Side-chain replacements in a minibinder against TsaE

The binder covered a largely helical, acidic surface of the tRNA threonylcarbamoyladenosine biosynthesis protein TsaE from Deferribacterales. Glutamates and aspartates dominated this patch, interspersed with phenylalanines, a threonine and a histidine. All structures and outcomes described here came from computation, and none from experiment.

Target sequence: MNLKISTSSPEETAETAKSLINELTGKTVLLNGNLGAGKTTFVKAFAQASGCREEGSSPTFTLMQRYRGETDILHFDLYRLNHFEELETIGFFETMDEKATKFIEWAEKFKLEDELESFVIIDIKNLGGDKRELLIKE

Starting binder, 64 residues: MTIKARRLRRRIIRFFGYVLGTGQPAMFADRIARLRAHYGQQNPELRALMERLLAEAEEALARQ

Computed backbone of the complex, before any changes:
Amino acid sequence: MNLKISTSSPEETAETAKSLINELTGKTVLLNGNLGAGKTTFVKAFAQASGCREEGSSPTFTLMQRYRGETDILHFDLYRLNHFEELETIGFFETMDEKATKFIEWAEKFKLEDELESFVIIDIKNLGGDKRELLIKE
Amino acid sequence: MTIKARRLRRRIIRFFGYVLGTGQPAMFADRIARLRAHYGQQNPELRALMERLLAEAEEALARQ
């Protein structure tokens, strides 16, 4: 899969996330983009459109948010990790074995492509204002 | 050895070196227990590999 999608508003980006439900559900998605590119907003829009609900806050999950639904959504933000080996400490790889849609922000810090059997990459580029460009590769 | 087995071996060796380097071997025991629980039901190759790696790691930790 190789898609290039331009959006001009947060609402268009949310519609893009909704349009990709059938393509992304159950897959591992690596979300690349600079801080503020809209990665977290994309995940929240995907979760809402999938009918999933955010699980209540837990002090023990500082790096992962779970959304419960027909297919759970696991959202990792690896921004604050400094060493690859810390992924073992948080049980990341065991969590990757769960049947769920998985979104991983900042995966490029650790070259996680080398550790995963299959994944989709979404690069979100900020084009200024509310404009974004999404490159989706599988 | 399969690609999955090679990746698992590399991950555990890296983590073991990291834990020994930080001087916090208590973290290692908890992680070993979780790895056994998770990989104990994997295919025979991965299960055997995991048990060998954990035995080596426990022996090395005991020498600390």

From the binder's first helix, Arg11 formed salt bridges with target Glu88 and Glu94, and Arg14 with target Glu85, while Phe15 and Tyr18 lay against the surface. Arg31 and His38 reached it from the second helix. Below, residues numbered 83 or higher always belong to the target, and lower numbers to the binder. Each step began from the best design so far.

Step 1 made p.Lys4Arg in the first helix. With it installed, the design was predicted to be an about equivalent binder, and the replacement was not kept. Lys4 had rested against target Glu117, whereas arginine formed salt bridges with Asp97 and Glu117. Exposed ion pairs can gain little over contact with water, which may explain the tie.

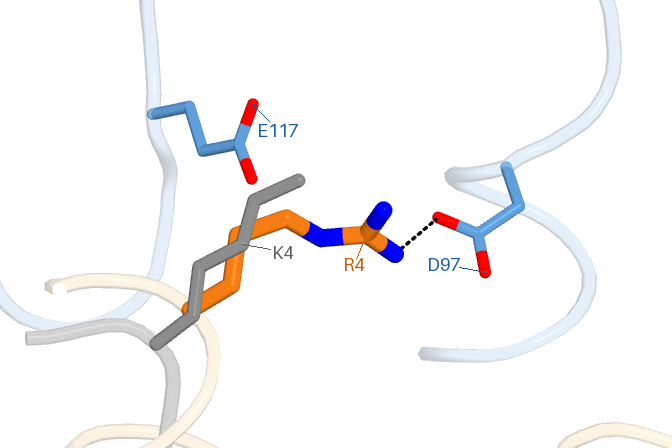
Binder p.Lys4Arg beside target Asp97 and Glu117, with the old side chain gray, the new one orange and target residues blue. In every panel, a dashed line is a polar contact in that particular model; the text follows the consensus of the predictions, so the two can differ.

Step 2 combined p.Arg31Lys and p.Leu35Arg in the second helix. Owing to this pair, the modelled complex weakened greatly, and neither was kept. Arg31 had paired with target Glu88 and Glu94 and hydrogen-bonded to the Glu88 backbone, while Leu35 only grazed those glutamates. The variant could not be placed reliably, and neither replacement could be singled out as the cause.

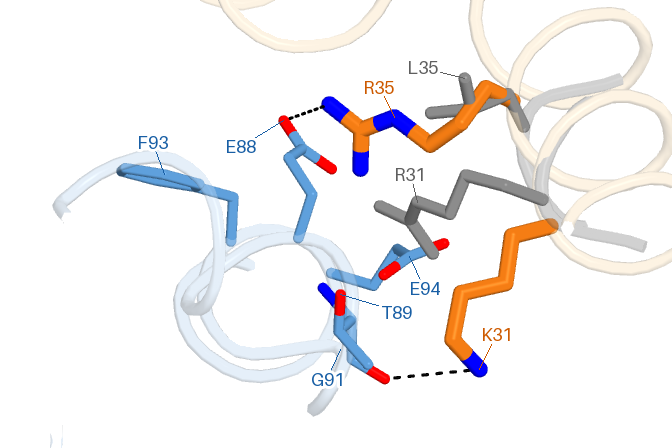
Binder p.Arg31Lys and p.Leu35Arg near target Glu88, Thr89, Phe93 and Glu94.

Step 3 paired p.Lys4Arg with p.Leu35Lys. Relative to the best design so far, predicted binding improved, and both were carried forward. Unlike leucine, Lys35 formed salt bridges with target Glu88 and Glu94, and it took over Arg31's packing and backbone hydrogen bond at Glu88. Arg4 hardly reached Asp97 and Glu117 in this model. Since p.Lys4Arg alone had tied, the gain probably came from putting a positive charge between the glutamates.

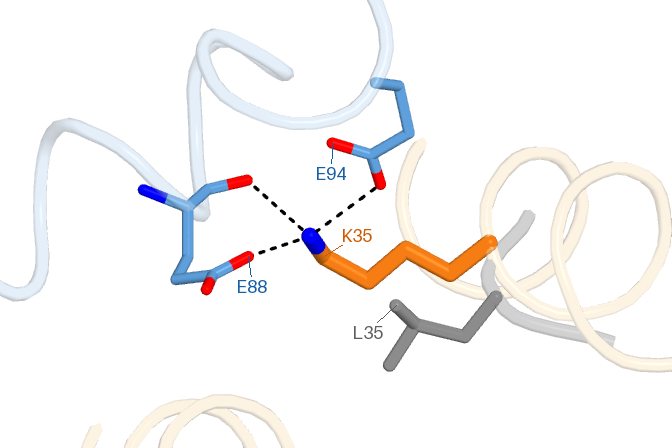
Binder p.Leu35Lys with target Glu88 and Glu94.

Step 4 introduced p.Tyr39Lys in the second helix. The variant's predicted affinity decreased sharply, and it was dropped. Tyr39 had leaned on target Glu94, but with lysine no dependable arrangement emerged. The ring apparently supplied something that a positive charge could not, even beside an acidic residue.

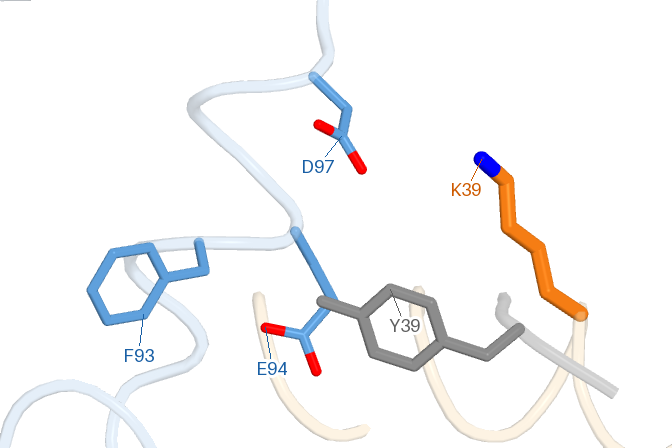
Binder p.Tyr39Lys laid onto the earlier design's pose, near target Phe93, Glu94 and Asp97.

Step 5 brought p.Phe15Tyr and p.Tyr39Arg. This binder was expected to hold the target far more loosely and was set aside. Phe15 had lain against target Glu88 and Thr89, and Tyr39 against Glu94; the new contacts were too uncertain to read. Losing the ring at position 39 may again have mattered, though the hydroxyl added at position 15 could also have contributed.

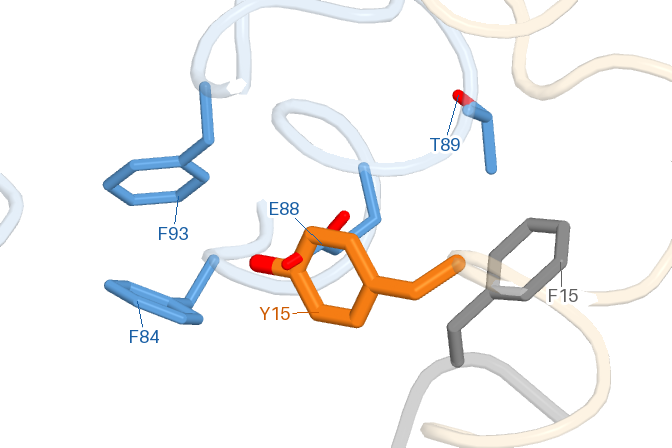
Binder p.Phe15Tyr laid onto the earlier design's pose, among target Phe84, Glu88, Thr89 and Phe93.

Step 6 joined p.Met27Leu in the second helix with p.Leu53Ala in the third. In the prediction they seemed to favor complex formation, and both entered the best design so far. Neither original residue had touched the target consistently. Leu27 now brushed target Thr89, while Ala53 made no steady contact. Elsewhere, Phe15 gained packing on Glu85, and Tyr18 exchanged Thr89 for His83. The helices may have settled differently, but neither replacement could be credited alone.

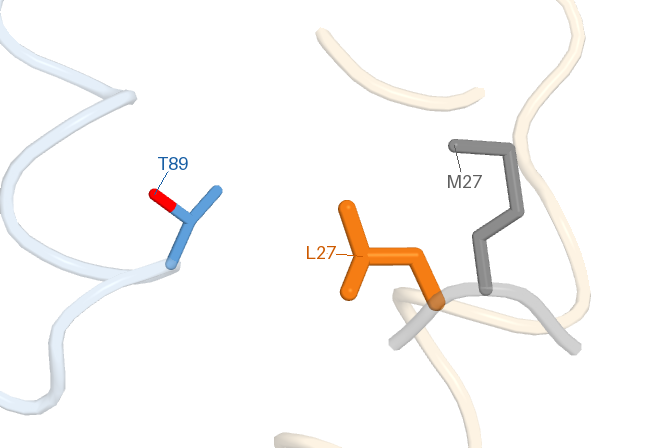
Binder p.Met27Leu near target Thr89, with the old binder laid onto the new pose.

Step 7 made p.His38Arg in the second helix. With it in place, the design was predicted to be a far inferior binder, so histidine stayed. His38 had packed against target Glu94 and Asp97 and hydrogen-bonded to Asp97. Arginine kept the packing, formed a salt bridge with Asp97 and bonded to the Glu94 backbone. However, Arg4 lost its bridge to Glu117, and Tyr39 moved its hydrogen bond from Glu94 to Asp97. These mixed changes did not readily explain so large a decline.

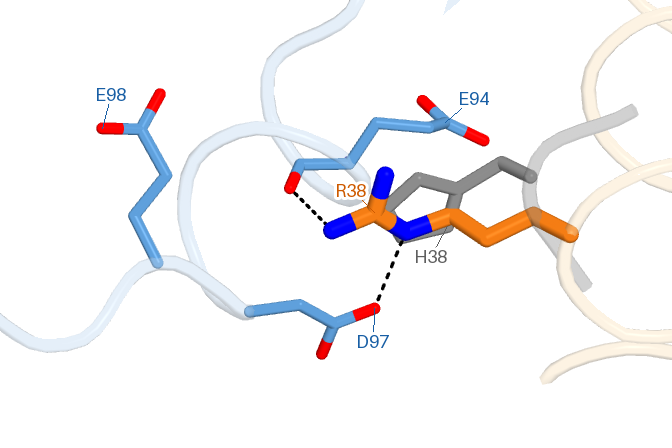
Binder p.His38Arg with target Glu94, Asp97 and Glu98.

Step 8 introduced p.Arg10Glu in the first helix. Because of it, the computed complex weakened, and arginine was retained. Arg10 had formed a salt bridge with target Glu115, whereas glutamate found no lasting partner. Losing that attraction was the likely cost.

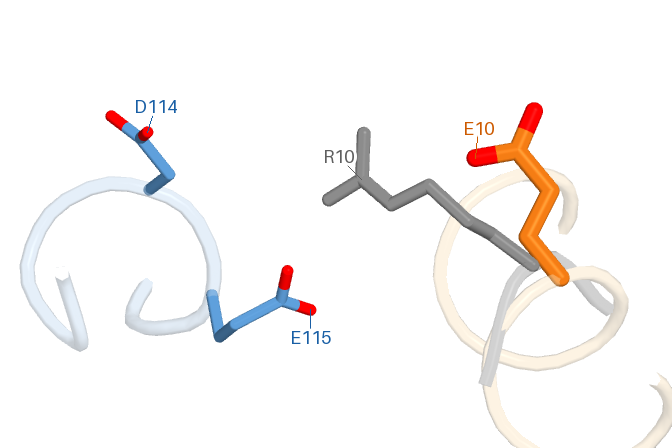
Binder p.Arg10Glu near target Asp114 and Glu115.

Step 9 combined p.Tyr18Leu and p.Lys35Gln. Against the best design so far, predicted binding deteriorated severely, and the pair was discarded. It removed both the ring lying on target His83 and Glu85 and the charge bridging Glu88 and Glu94. No trustworthy bound structure resulted, and either loss could have been responsible.

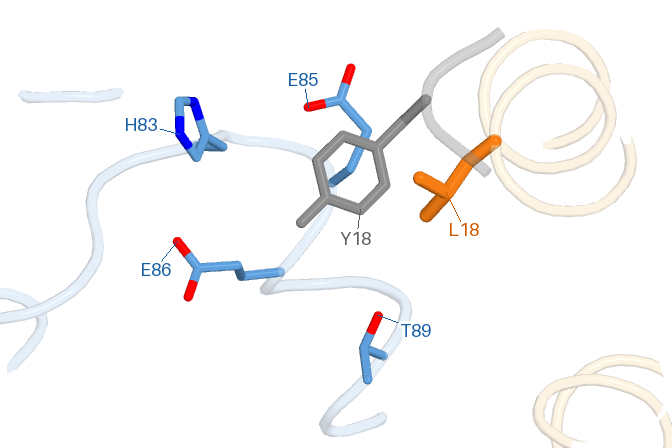
Binder p.Tyr18Leu with target His83, Glu85, Glu86 and Thr89.

Step 10 made p.Arg10His. The variant's computed affinity decreased, and it was not kept. Histidine, shorter and mostly neutral, did not maintain the contact with target Glu115, and Arg11 lost its own bridge to that residue. Together with the glutamate result, this suggested that position 10 needed a long, positive side chain.

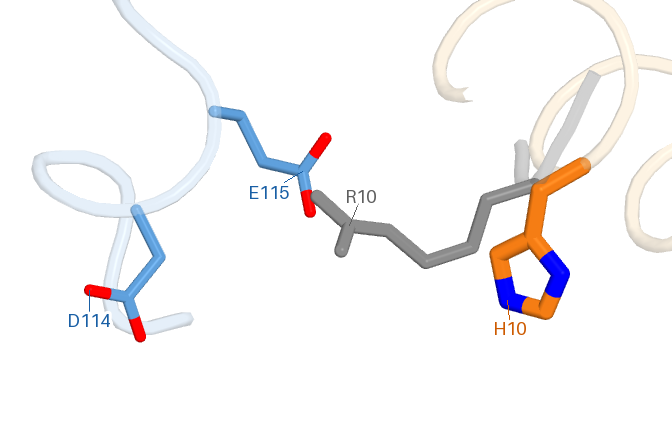
Binder p.Arg10His beside target Asp114 and Glu115.

Step 11 introduced p.Phe15Gln. This binder was predicted to grip the target much more loosely, so phenylalanine remained. Its ring had covered target Glu85, Glu88 and Thr89, while the glutamine variant had no well-defined placement. Even glutamates have nonpolar stems, and a broad hydrophobic ring probably suited them better than a flexible amide.

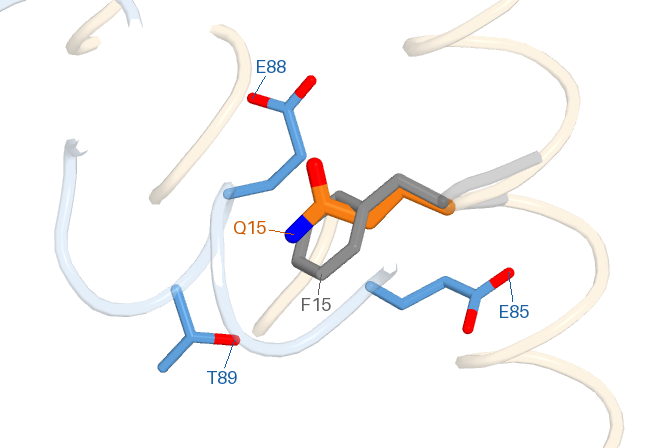
Binder p.Phe15Gln with target Glu85, Glu88 and Thr89.

Step 12 made p.Lys35Leu, restoring the starting residue. In the model it seemed to strongly disfavor complex formation, and lysine stayed. The salt bridges to target Glu88 and Glu94 gave way to glancing contact, and a new bridge from Arg31 to Glu94 did not compensate. This reversal isolated position 35 and supported lysine as the source of the gain in step 3.

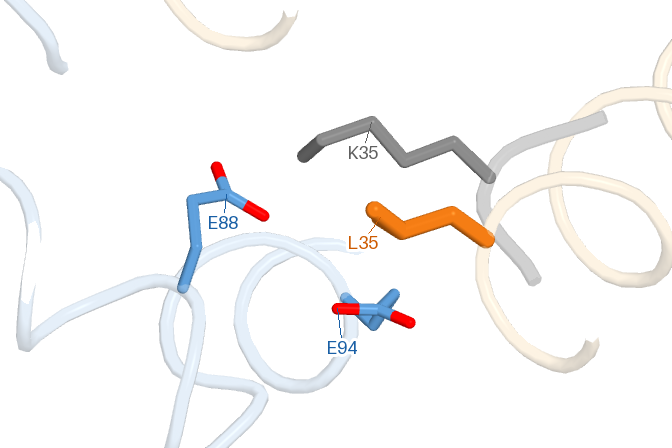
Binder p.Lys35Leu beside target Glu88 and Glu94.

Step 13 introduced p.Tyr18Thr. With threonine installed, the design was expected to be a much poorer binder and was dropped. Tyr18 had rested on target His83 and Glu85, whereas the variant could not be positioned with confidence. Threonine is short and less suited to helices, so reach or helix stability may have suffered.

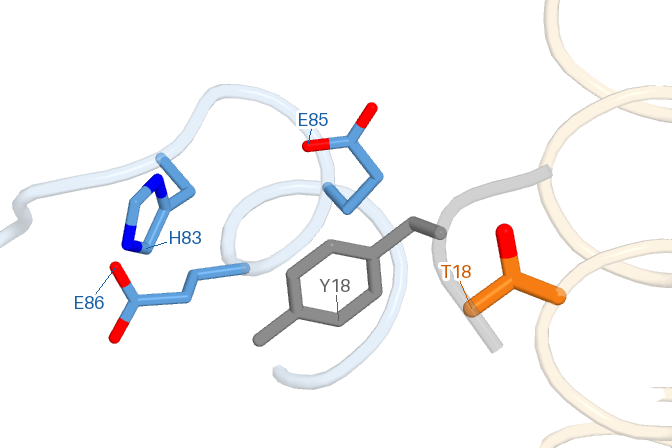
Binder p.Tyr18Thr near target His83, Glu85 and Glu86.

Step 14 paired p.Arg11Met with p.Tyr18Lys. Owing to these replacements, the predicted complex weakened greatly, and neither was retained. Arg11 had packed against target Phe84 and Phe93 while pairing with Glu88 and Glu115. Methionine lacks that charge, but the Tyr18 ring was also gone, and no reliable structure was available to help separate the effects.

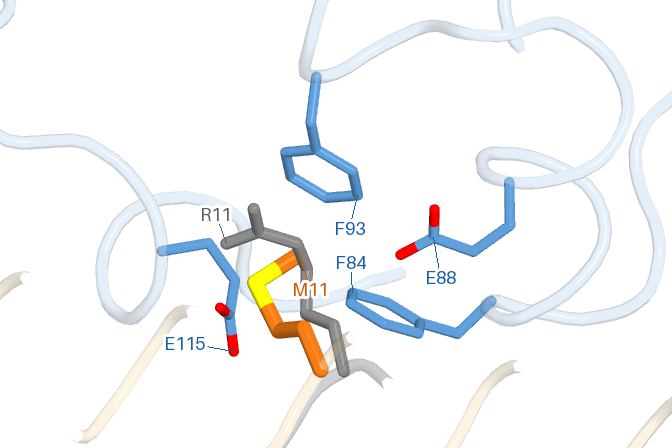
Binder p.Arg11Met laid onto the earlier design's pose, among target Phe84, Glu88, Phe93 and Glu115.

Step 15 combined p.Arg14Gln and p.Tyr18Asn. Compared with the best design so far, modelled binding deteriorated steeply, and both were rejected. Arg14 had lain on target Phe84 and bridged to Glu85, which Tyr18 also touched. The variant's placement was uncertain; the shorter, neutral amides plausibly gave up both packing and attraction there.

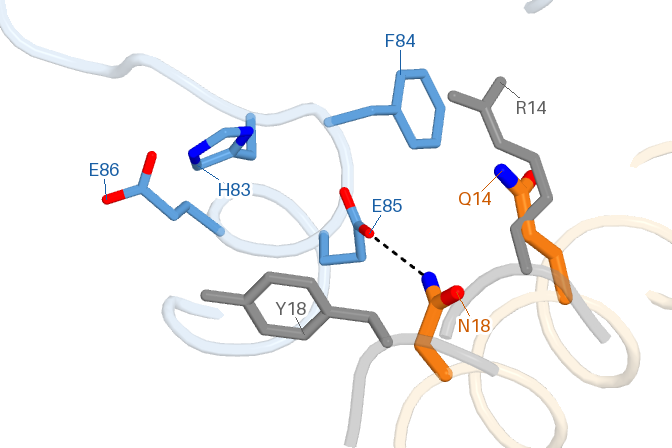
Binder p.Arg14Gln and p.Tyr18Asn with target His83, Phe84, Glu85 and Glu86.

Step 16 brought p.Arg4His and p.Arg14Lys. The variant's predicted affinity decreased, so both arginines stayed. His4 touched target Glu117 but lacked Arg4's salt bridges to Asp97 and Glu117. Lys14 kept the bridge to Glu85 but lost the packing on Phe84, showing that conserving charge need not conserve contacts. Either change could have caused the decline.

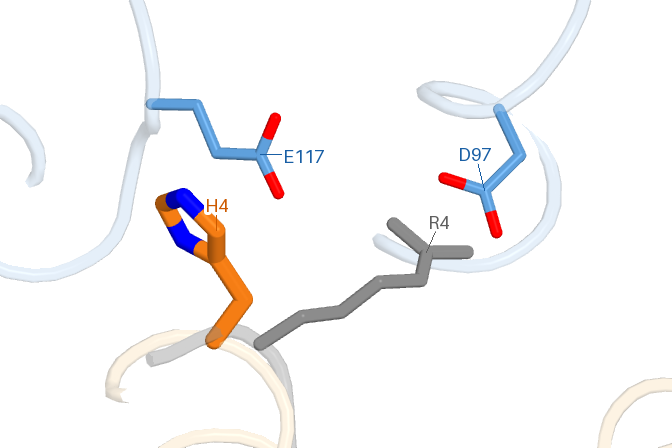
Binder p.Arg4His near target Asp97 and Glu117.

Step 17 made p.Ile32Ala in the second helix. This binder was predicted to hold the target more tightly and became the best design so far. Neither isoleucine nor alanine touched the target steadily, so the contacts did not explain the gain. Alanine's preference for helices was one possible reason.

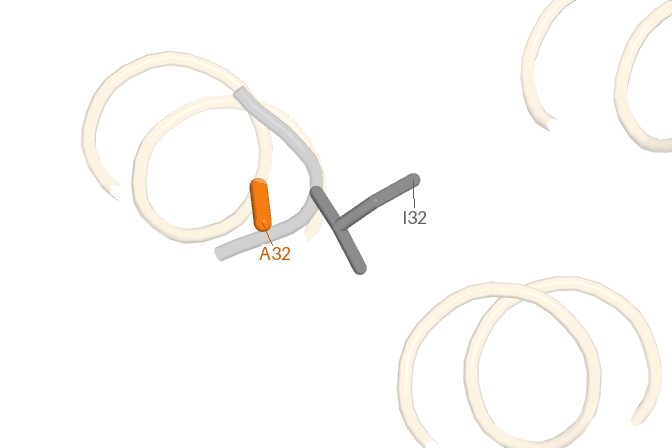
Binder p.Ile32Ala, with no target residue close enough to be drawn.

Step 18 made p.Ala26Gly in the second helix. In the prediction it seemed to heavily disfavor complex formation, and alanine was kept. Ala26 had no lasting target contact, yet the variant yielded no convincing bound arrangement. Glycine's flexibility may have destabilized the helix.

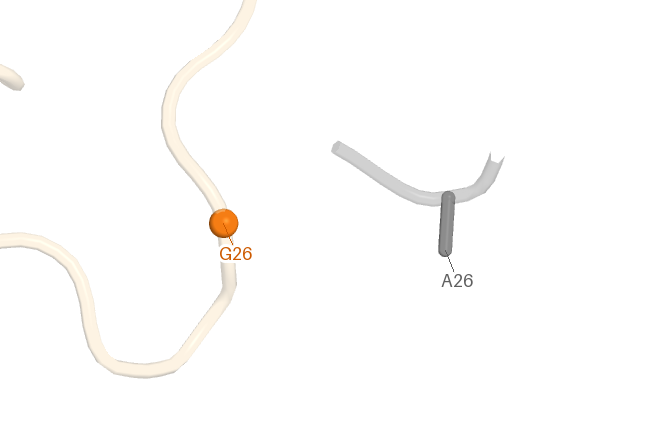
Binder p.Ala26Gly laid onto the earlier design's pose, with no target residue close enough to be drawn.

The best design overall came from step 17 and carried p.Lys4Arg, p.Met27Leu, p.Ile32Ala, p.Leu35Lys and p.Leu53Ala. Its interface was modelled with confidence, and its predicted binding was far better than that of the starting binder.

Final binder: MTIRARRLRRRIIRFFGYVLGTGQPALFADRAARKRAHYGQQNPELRALMERALAEAEEALARQ

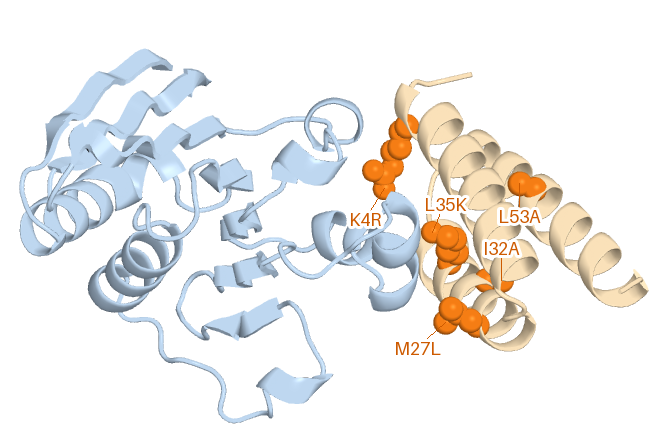
The whole final complex, with the target pale blue, the binder pale orange and side chains that differ from the start as orange spheres.

For this target, the predictions favored long, positive binder side chains at particular places: Arg10 by target Glu115, Lys35 between Glu88 and Glu94, and, on evidence from paired replacements only, Arg11 and Arg14, which combined salt bridges with packing on target phenylalanines. Lysine and arginine served about equally at position 4. The predictions also favored rings, with binder Phe15 on target Glu88 and Thr89, Tyr18 on His83 and Glu85, His38 on Glu94 and Asp97, and Tyr39 on Glu94. Outside the main contacts, they favored Ala32 and the combination of Leu27 with Ala53. They disfavored removing the positive charge at 10 or 35, putting smaller polar residues at 15 or 18, placing glycine at 26, and trading the rings at 38 or 39 for more positive charge, however acidic the surface.